Engineer: The target is a hemerythrin-like domain-containing protein from Sphingomonas: MLHRDRLSEEHKAIEAVAAGLLGLCATRPLDPGAVARARWQLSRLLLAHLATEDQLLYPLLERDPSPEVANLSRRMQAQMGGLADAFKAYMRDWDGTALAADPDGFVHATRAVLAALGQRIRQEESQLYRHIPPPSAPRTVDAAPRRA

The starting design is a 70-residue minibinder: MSKKKKKKKKKKAELEREMDRVQMRFIDEVEEVLEDNGKDSAEKQELIAKAGDIYFKEFEKAEKKLKKLA

In silico complex, binder last:
Amino acid sequence: MLHRDRLSEEHKAIEAVAAGLLGLCATRPLDPGAVARARWQLSRLLLAHLATEDQLLYPLLERDPSPEVANLSRRMQAQMGGLADAFKAYMRDWDGTALAADPDGFVHATRAVLAALGQRIRQEESQLYRHIPPPSAPRTVDAAPRRA
Amino acid sequence: MSKKKKKKKKKKAELEREMDRVQMRFIDEVEEVLEDNGKDSAEKQELIAKAGDIYFKEFEKAEKKLKKLA
Repeated sequence: MLHRDRLSEEHKAIEAVAAGLLGLCATRPLDPGAVARARWQLSRLLLAHLATEDQLLYPLLERDPSPEVANLSRRMQAQMGGLADAFKAYMRDWDGTALAADPDGFVHATRAVLAALGQRIRQEESQLYRHIPPPSAPRTVDAAPRRA
Repeated sequence: MSKKKKKKKKKKAELEREMDRVQMRFIDEVEEVLEDNGKDSAEKQELIAKAGDIYFKEFEKAEKKLKKLA
């Protein structure tokens, strides 16, 4: 079941780990053990979270009776729906060998994927999550979308 | 470089690769779970959580051995 508060709590946990990883990237020399652990923590939180969003949340809102909500959800999916694939590619491309060979490239790639993540979180919190129905409220075909 | 230092460096590299492999096995398993249209979202989330617990324990075993070499 989808709960807005749980999804927002997951965002906060993801943001905390991402901030830690960015902090590690700002230091030299890079601490490979700390980086590996932070990326593990991020993978567990992010992949489960994006799975819920991509397989349950976005399809639900794309079928919302409100054309405004459905269209918003489709636009956001089109713009940001590739994040899980981008994150997985980033993890595959930047193993420990690649990090050791090109630390600056690793930091650049990490900042890029975390910037995309931050943009997705900000847009979901500010525009999409307000449309998640309360657990006890029935959804009606003719209801206008809720407005902030 | 002495034989002892060479063996330690080789073992360190092997453990680092093991940590990378475990991470990638977790990601691969998540993809397999999500691609299974025979499971609902709750089943998928439970399987992802279980895979996370299993593979993180393996990651920690390698991490602990690596810390002992440091």

How does it sit?

Analyst: Every structure and binding verdict here comes from prediction, not measurement. Two binder helices lie against a mostly helical target surface. The binder's Gln23, Phe26, Tyr55, Phe56 and Phe59 surround target Trp40, while its acidic residues pair with target Arg37, Arg44, Lys88 and Arg92. This is our first parent sequence.

Engineer: How does Met19Pro+Phe59Leu change affinity?

Analyst: It probably lowers it sharply. Binder Met19 grazed target Ala36, and Phe59 rested against target Ala36, Arg37 and Trp40. Now no reliable pose emerges. Proline may disrupt the first helix, but either change could be responsible.

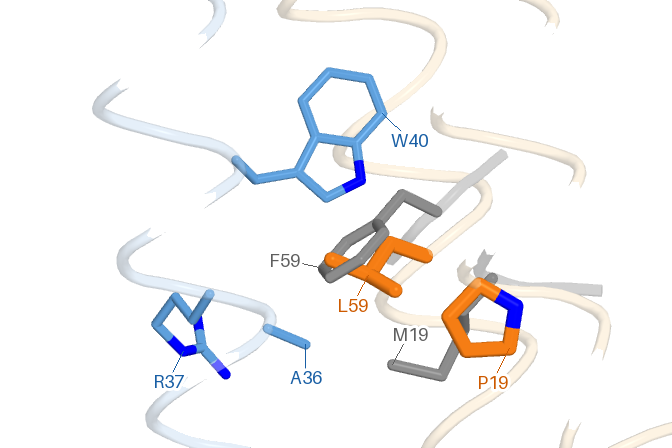
Met19Pro+Phe59Leu, with old side chains gray and new ones orange, near target Ala36, Arg37 and Trp40 in blue. Here and below, any dashes link polar atoms that lie close in one sampled model; the text goes by what most predictions agree on, which may be fewer bonds.

Engineer: Does Asp20Asn+Ile27Gln improve the fit?

Analyst: No, predicted binding is far worse. Binder position 20 loses its hydrogen bond to target Gly96's backbone. Position 27 trades target Met91 for Leu47 and a bond to Lys88's backbone, perhaps putting a polar group where a hydrophobic one fits better.

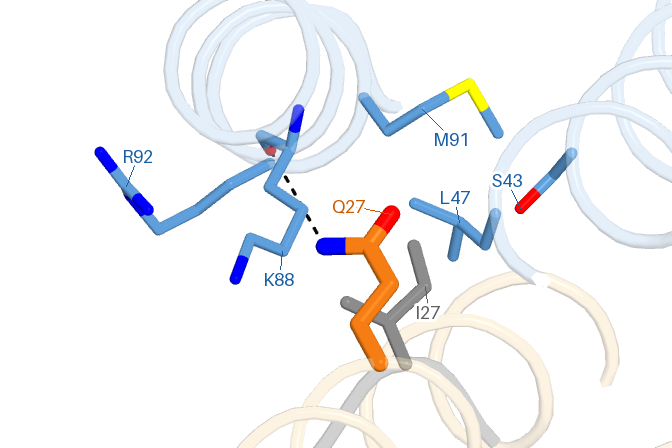
Ile27Gln near target Leu47, Lys88 and Met91.

Engineer: Is Ile27Glu+Gln45Glu good or bad news for binding?

Analyst: Very bad news, as modelled. Binder Ile27 touched target Lys88 and Met91, and Gln45 hydrogen-bonded to target Ala48 and Thr52. The variant has no dependable placement, possibly because burying new charges is costly.

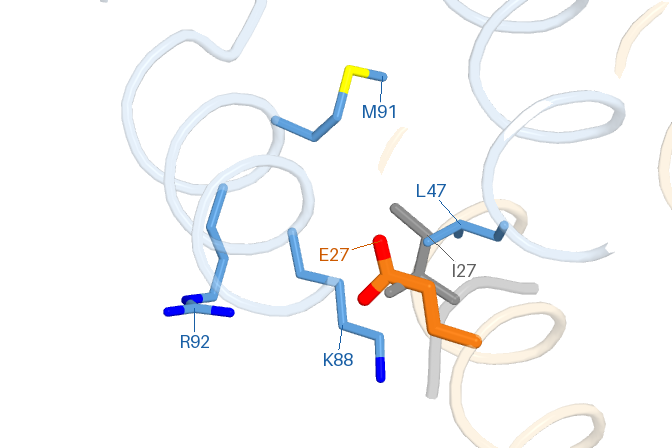
Ile27Glu near target Lys88, Met91 and Arg92.

Engineer: What does Gln23Tyr do to affinity?

Analyst: It probably cuts it greatly. Tyrosine keeps glutamine's contacts with target Trp40, Ser43 and Met91, but binder Asp20, Phe26 and Ile27 each lose some packing. The larger ring may displace its neighbours.

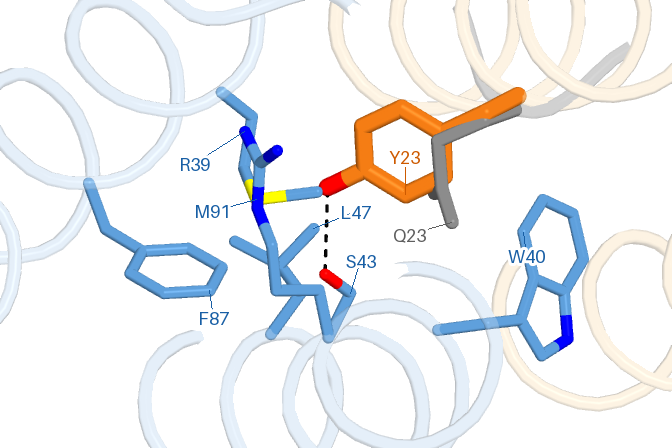
Gln23Tyr near target Trp40, Ser43 and Met91.

Engineer: Does Phe26Asn+Phe56Tyr improve complementarity?

Analyst: No, computed binding worsens greatly, and the pose becomes uncertain. Both phenylalanines lay against target Trp40, with binder Phe26 also reaching target Ser43 and Arg44. Making this cluster more polar plausibly undermines it.

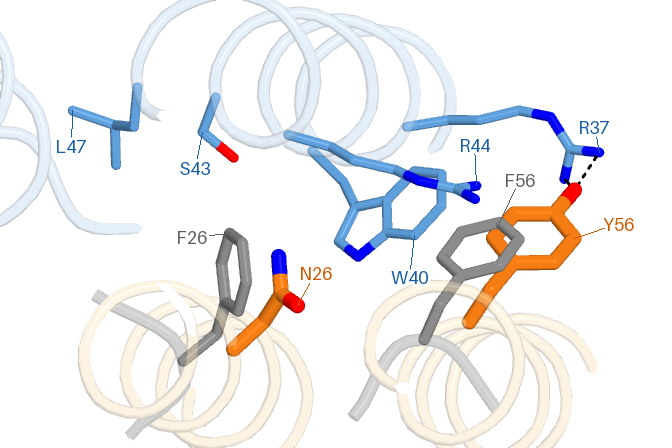
Phe26Asn+Phe56Tyr near target Trp40, Ser43 and Arg44.

Engineer: What is the news on Glu31Lys?

Analyst: Bad: predicted binding is much weaker. Glutamate formed salt bridges with target Lys88 and Arg92, whereas lysine only brushes Lys88. Binder Asp28 also loses its bridge to target Arg92. This positive patch appears to need an opposing charge.

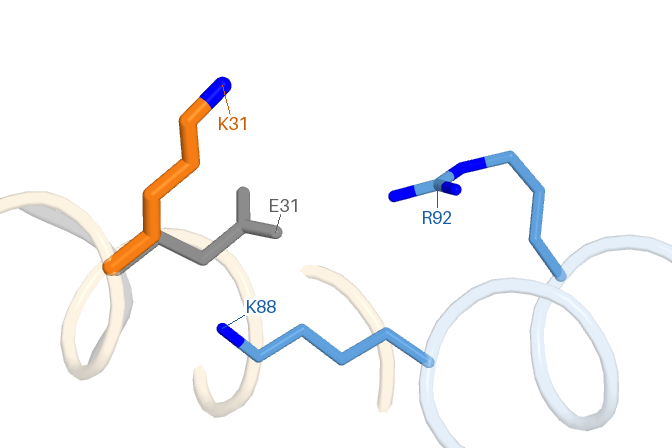
Glu31Lys near target Lys88 and Arg92.

Engineer: How does Met24Glu+Phe59Leu affect affinity?

Analyst: It probably falls steeply, with no trustworthy pose. Binder Met24 lay against target Met91 and Arg92. Adding charge there while removing the binder's ring at 59 may weaken two packing sites at once.

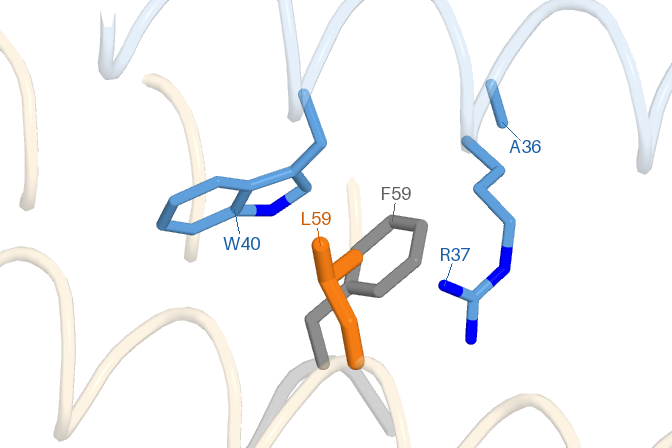
Phe59Leu, laid onto the earlier design's pose, near target Ala36, Arg37 and Trp40.

Engineer: Does Asp20Asn+Gln45Ala make a better interface?

Analyst: No, modelled binding worsens. Asparagine removes a like charge beside target Asp95 but gives up the bond to Gly96. Alanine touches target Thr52 without glutamine's hydrogen bonds. Binder Ser41 gains contact with target Gln55 and Leu56, apparently too little to compensate.

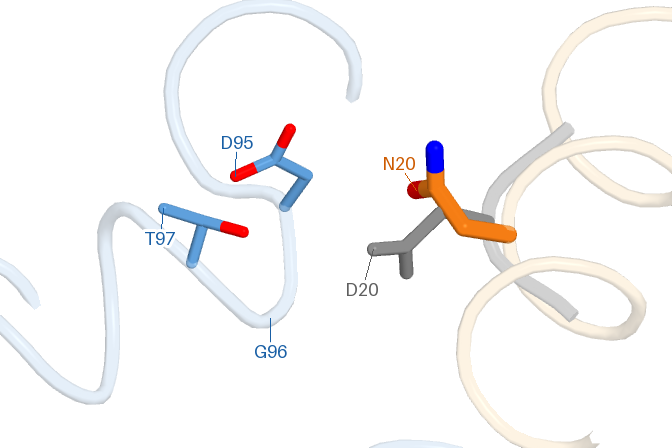
Asp20Asn near target Asp95, Gly96 and Thr97.

Engineer: Is Phe59Met good or bad news?

Analyst: Very bad for predicted binding. Methionine keeps target Trp40 but loses Ala36 and Arg37, and binder Glu60 loses its salt bridge to that arginine. A flexible chain seems unable to replace the broad ring.

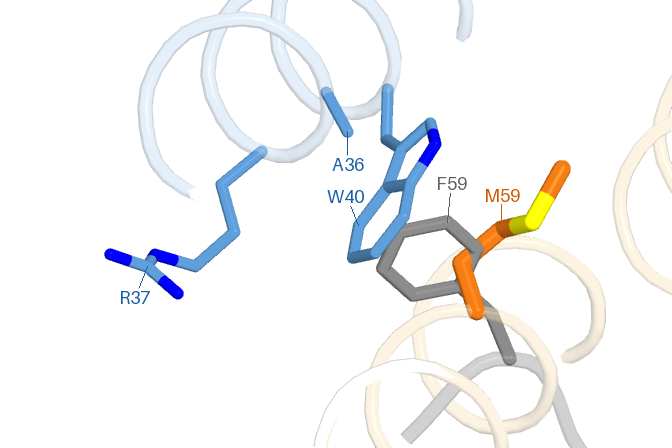
Phe59Met near target Ala36, Arg37 and Trp40.

Engineer: How does Met24Trp change affinity?

Analyst: It probably lowers it greatly. Tryptophan retains target Arg92 but loses Met91, and binder Asp28's bridge to target Arg92 disappears. The rigid ring may be too bulky here.

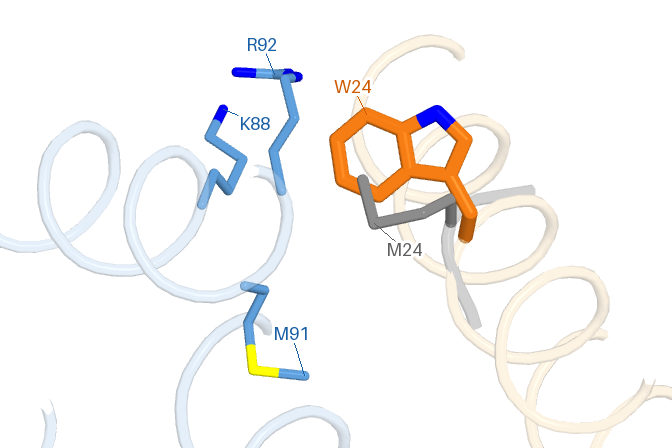
Met24Trp near target Lys88, Met91 and Arg92.

Engineer: Does Glu16Tyr improve complementarity?

Analyst: Yes, predicted binding improves. This first-helix glutamate had no steady partner, while tyrosine rests on target Pro32. Aromatic rings pack well against proline, so this likely extends the interface. The change joins the parent sequence.

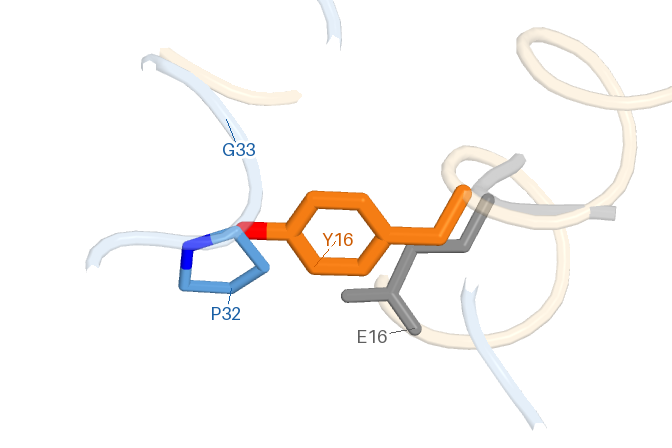
Glu16Tyr near target Pro32 and Gly33.

Engineer: What news does Leu34Phe bring?

Analyst: Bad news: expected binding drops sharply. The ring adds target Ala48 to leucine's partners, Ala51 and Gln55. However, binder Gln45 loses its bond to target Ala48, and binder Glu31 its bridge to target Arg92, suggesting that the extra bulk shifts the fit.

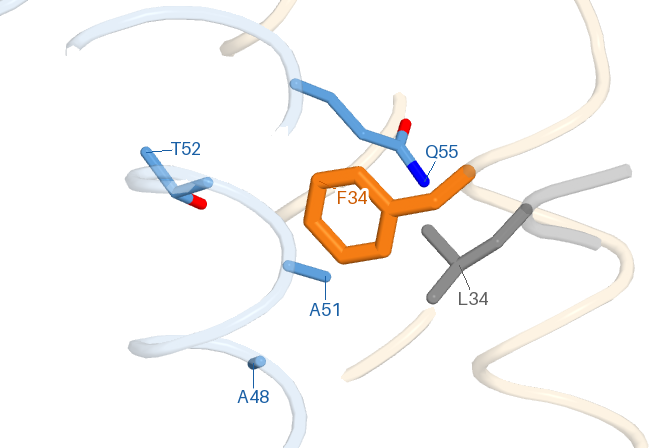
Leu34Phe near target Ala48, Ala51 and Gln55.

Engineer: What does Glu31Thr+Phe59Leu do to affinity?

Analyst: It probably reduces it greatly. Threonine replaces the salt bridges with a hydrogen bond to target Lys88, and leucine keeps only target Trp40. Both losses could matter, and this round cannot separate them.

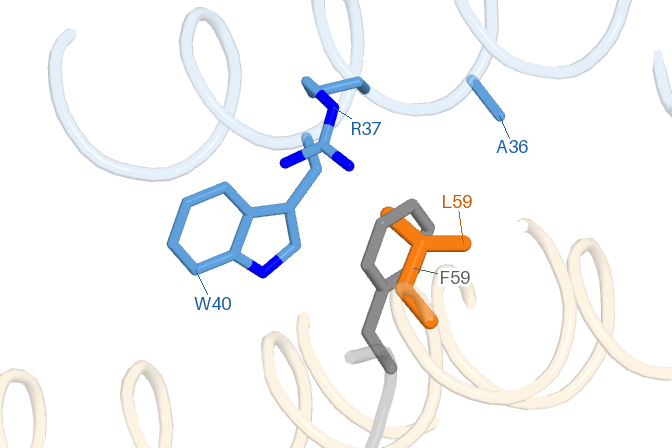
Phe59Leu near target Ala36, Arg37 and Trp40.

Engineer: Does Gln23Glu+Lys44Arg improve the fit?

Analyst: No, computed binding worsens. Position 23 still meets target Trp40, Ser43 and Met91, and position 44 still bonds to target Gln55, so their own contacts don't explain it. Elsewhere, binder Leu34 loses its hold on target Gln55.

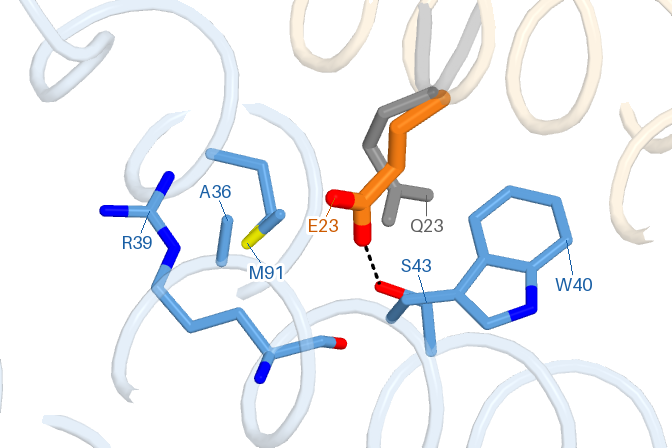
Gln23Glu near target Trp40, Ser43 and Met91.

Engineer: Is Phe59Ile good or bad news?

Analyst: Very bad, by prediction, with no convincing bound arrangement. Isoleucine is hydrophobic too, so phenylalanine's flat shape is probably what suits target Ala36, Arg37 and Trp40.

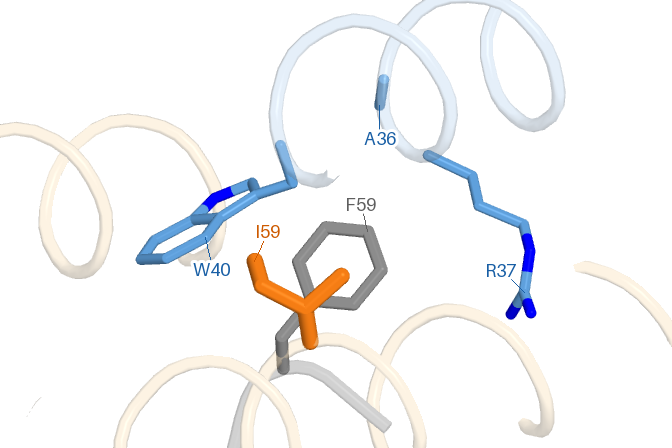
Phe59Ile near target Ala36, Arg37 and Trp40.

Engineer: How does Gln45Val+Tyr55Gly change affinity?

Analyst: It probably raises it. On the second helix, valine exchanges glutamine's hydrogen bonds for packing against target Ala51, Thr52, Gln55 and Leu56. Glycine nearly abandons tyrosine's contact with target Trp40, which binder Val22 now reaches. Snugger packing, relieved crowding or both could explain the gain. Both changes enter the parent sequence.

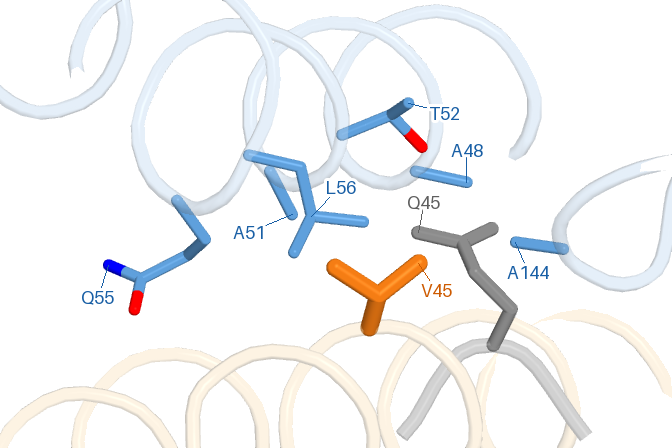
Gln45Val near target Ala51, Thr52, Gln55 and Leu56.

Engineer: Does Ala49Arg improve complementarity?

Analyst: No, predicted binding is about the same. Alanine skimmed target Ala48, while arginine hydrogen-bonds to target Thr52. The cost of ordering a long side chain may cancel that gain. The parent sequence keeps alanine.

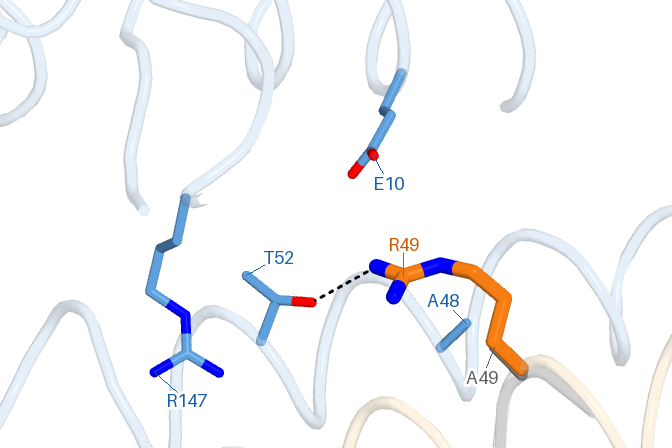
Ala49Arg near target Ala48 and Thr52.

Engineer: And the news on Phe59Tyr+Glu63Arg?

Analyst: Bad: modelled binding weakens. Tyrosine keeps target Arg37 and Trp40 and bonds to Arg37's backbone, but loses Ala36. Binder position 63 turns a salt bridge with target Arg37 into a meeting of like charges. Repulsion is plausible, though neither change is isolated.

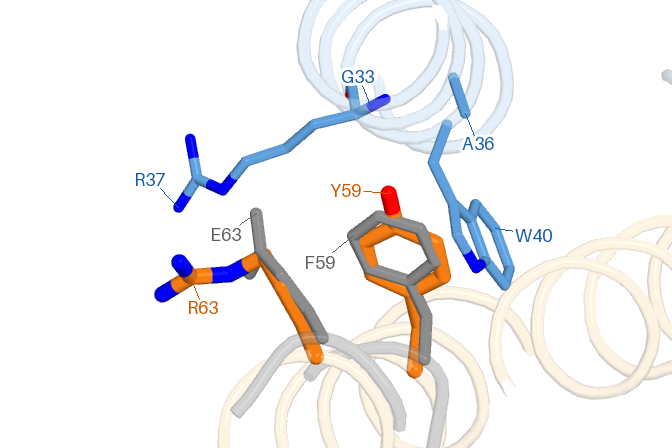
Phe59Tyr+Glu63Arg near target Ala36, Arg37 and Trp40.

Engineer: Which design is best overall?

Analyst: The one carrying Glu16Tyr+Gln45Val+Tyr55Gly, predicted to bind far better than the start, with a confidently modelled interface: MSKKKKKKKKKKAELYREMDRVQMRFIDEVEEVLEDNGKDSAEKVELIAKAGDIGFKEFEKAEKKLKKLA

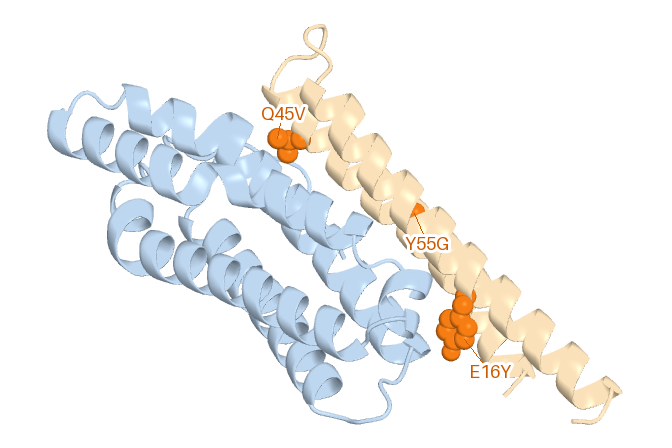
The final complex, with the target pale blue, the binder pale orange and side chains that differ from the start as orange spheres.

Engineer: What does this target want from a binder?

Analyst: The predictions favor a hydrophobic cluster around target Trp40, built from binder Val22, Phe26, Phe56 and Phe59, with the clearest evidence for the ring at 59. Alongside, they favor binder Gln23 bonding to target Ser43, and binder Met24 and Ile27 covering the target's Lys88, Met91 and Arg92 patch. Acids at binder positions 28, 31, 53, 60 and 63 match the target's positive charges. Tyrosine at 16 adds a contact with target Pro32, and valine at 45 with glycine at 55 is favored as a pair.

They argue against reversing the charge at 31, putting bulky rings at 23, 24 or 34, and replacing binder Phe59 with a nonaromatic side chain. Less certainly, since these came in pairs, they also disfavor proline in the first helix and polar residues at 26 or 27.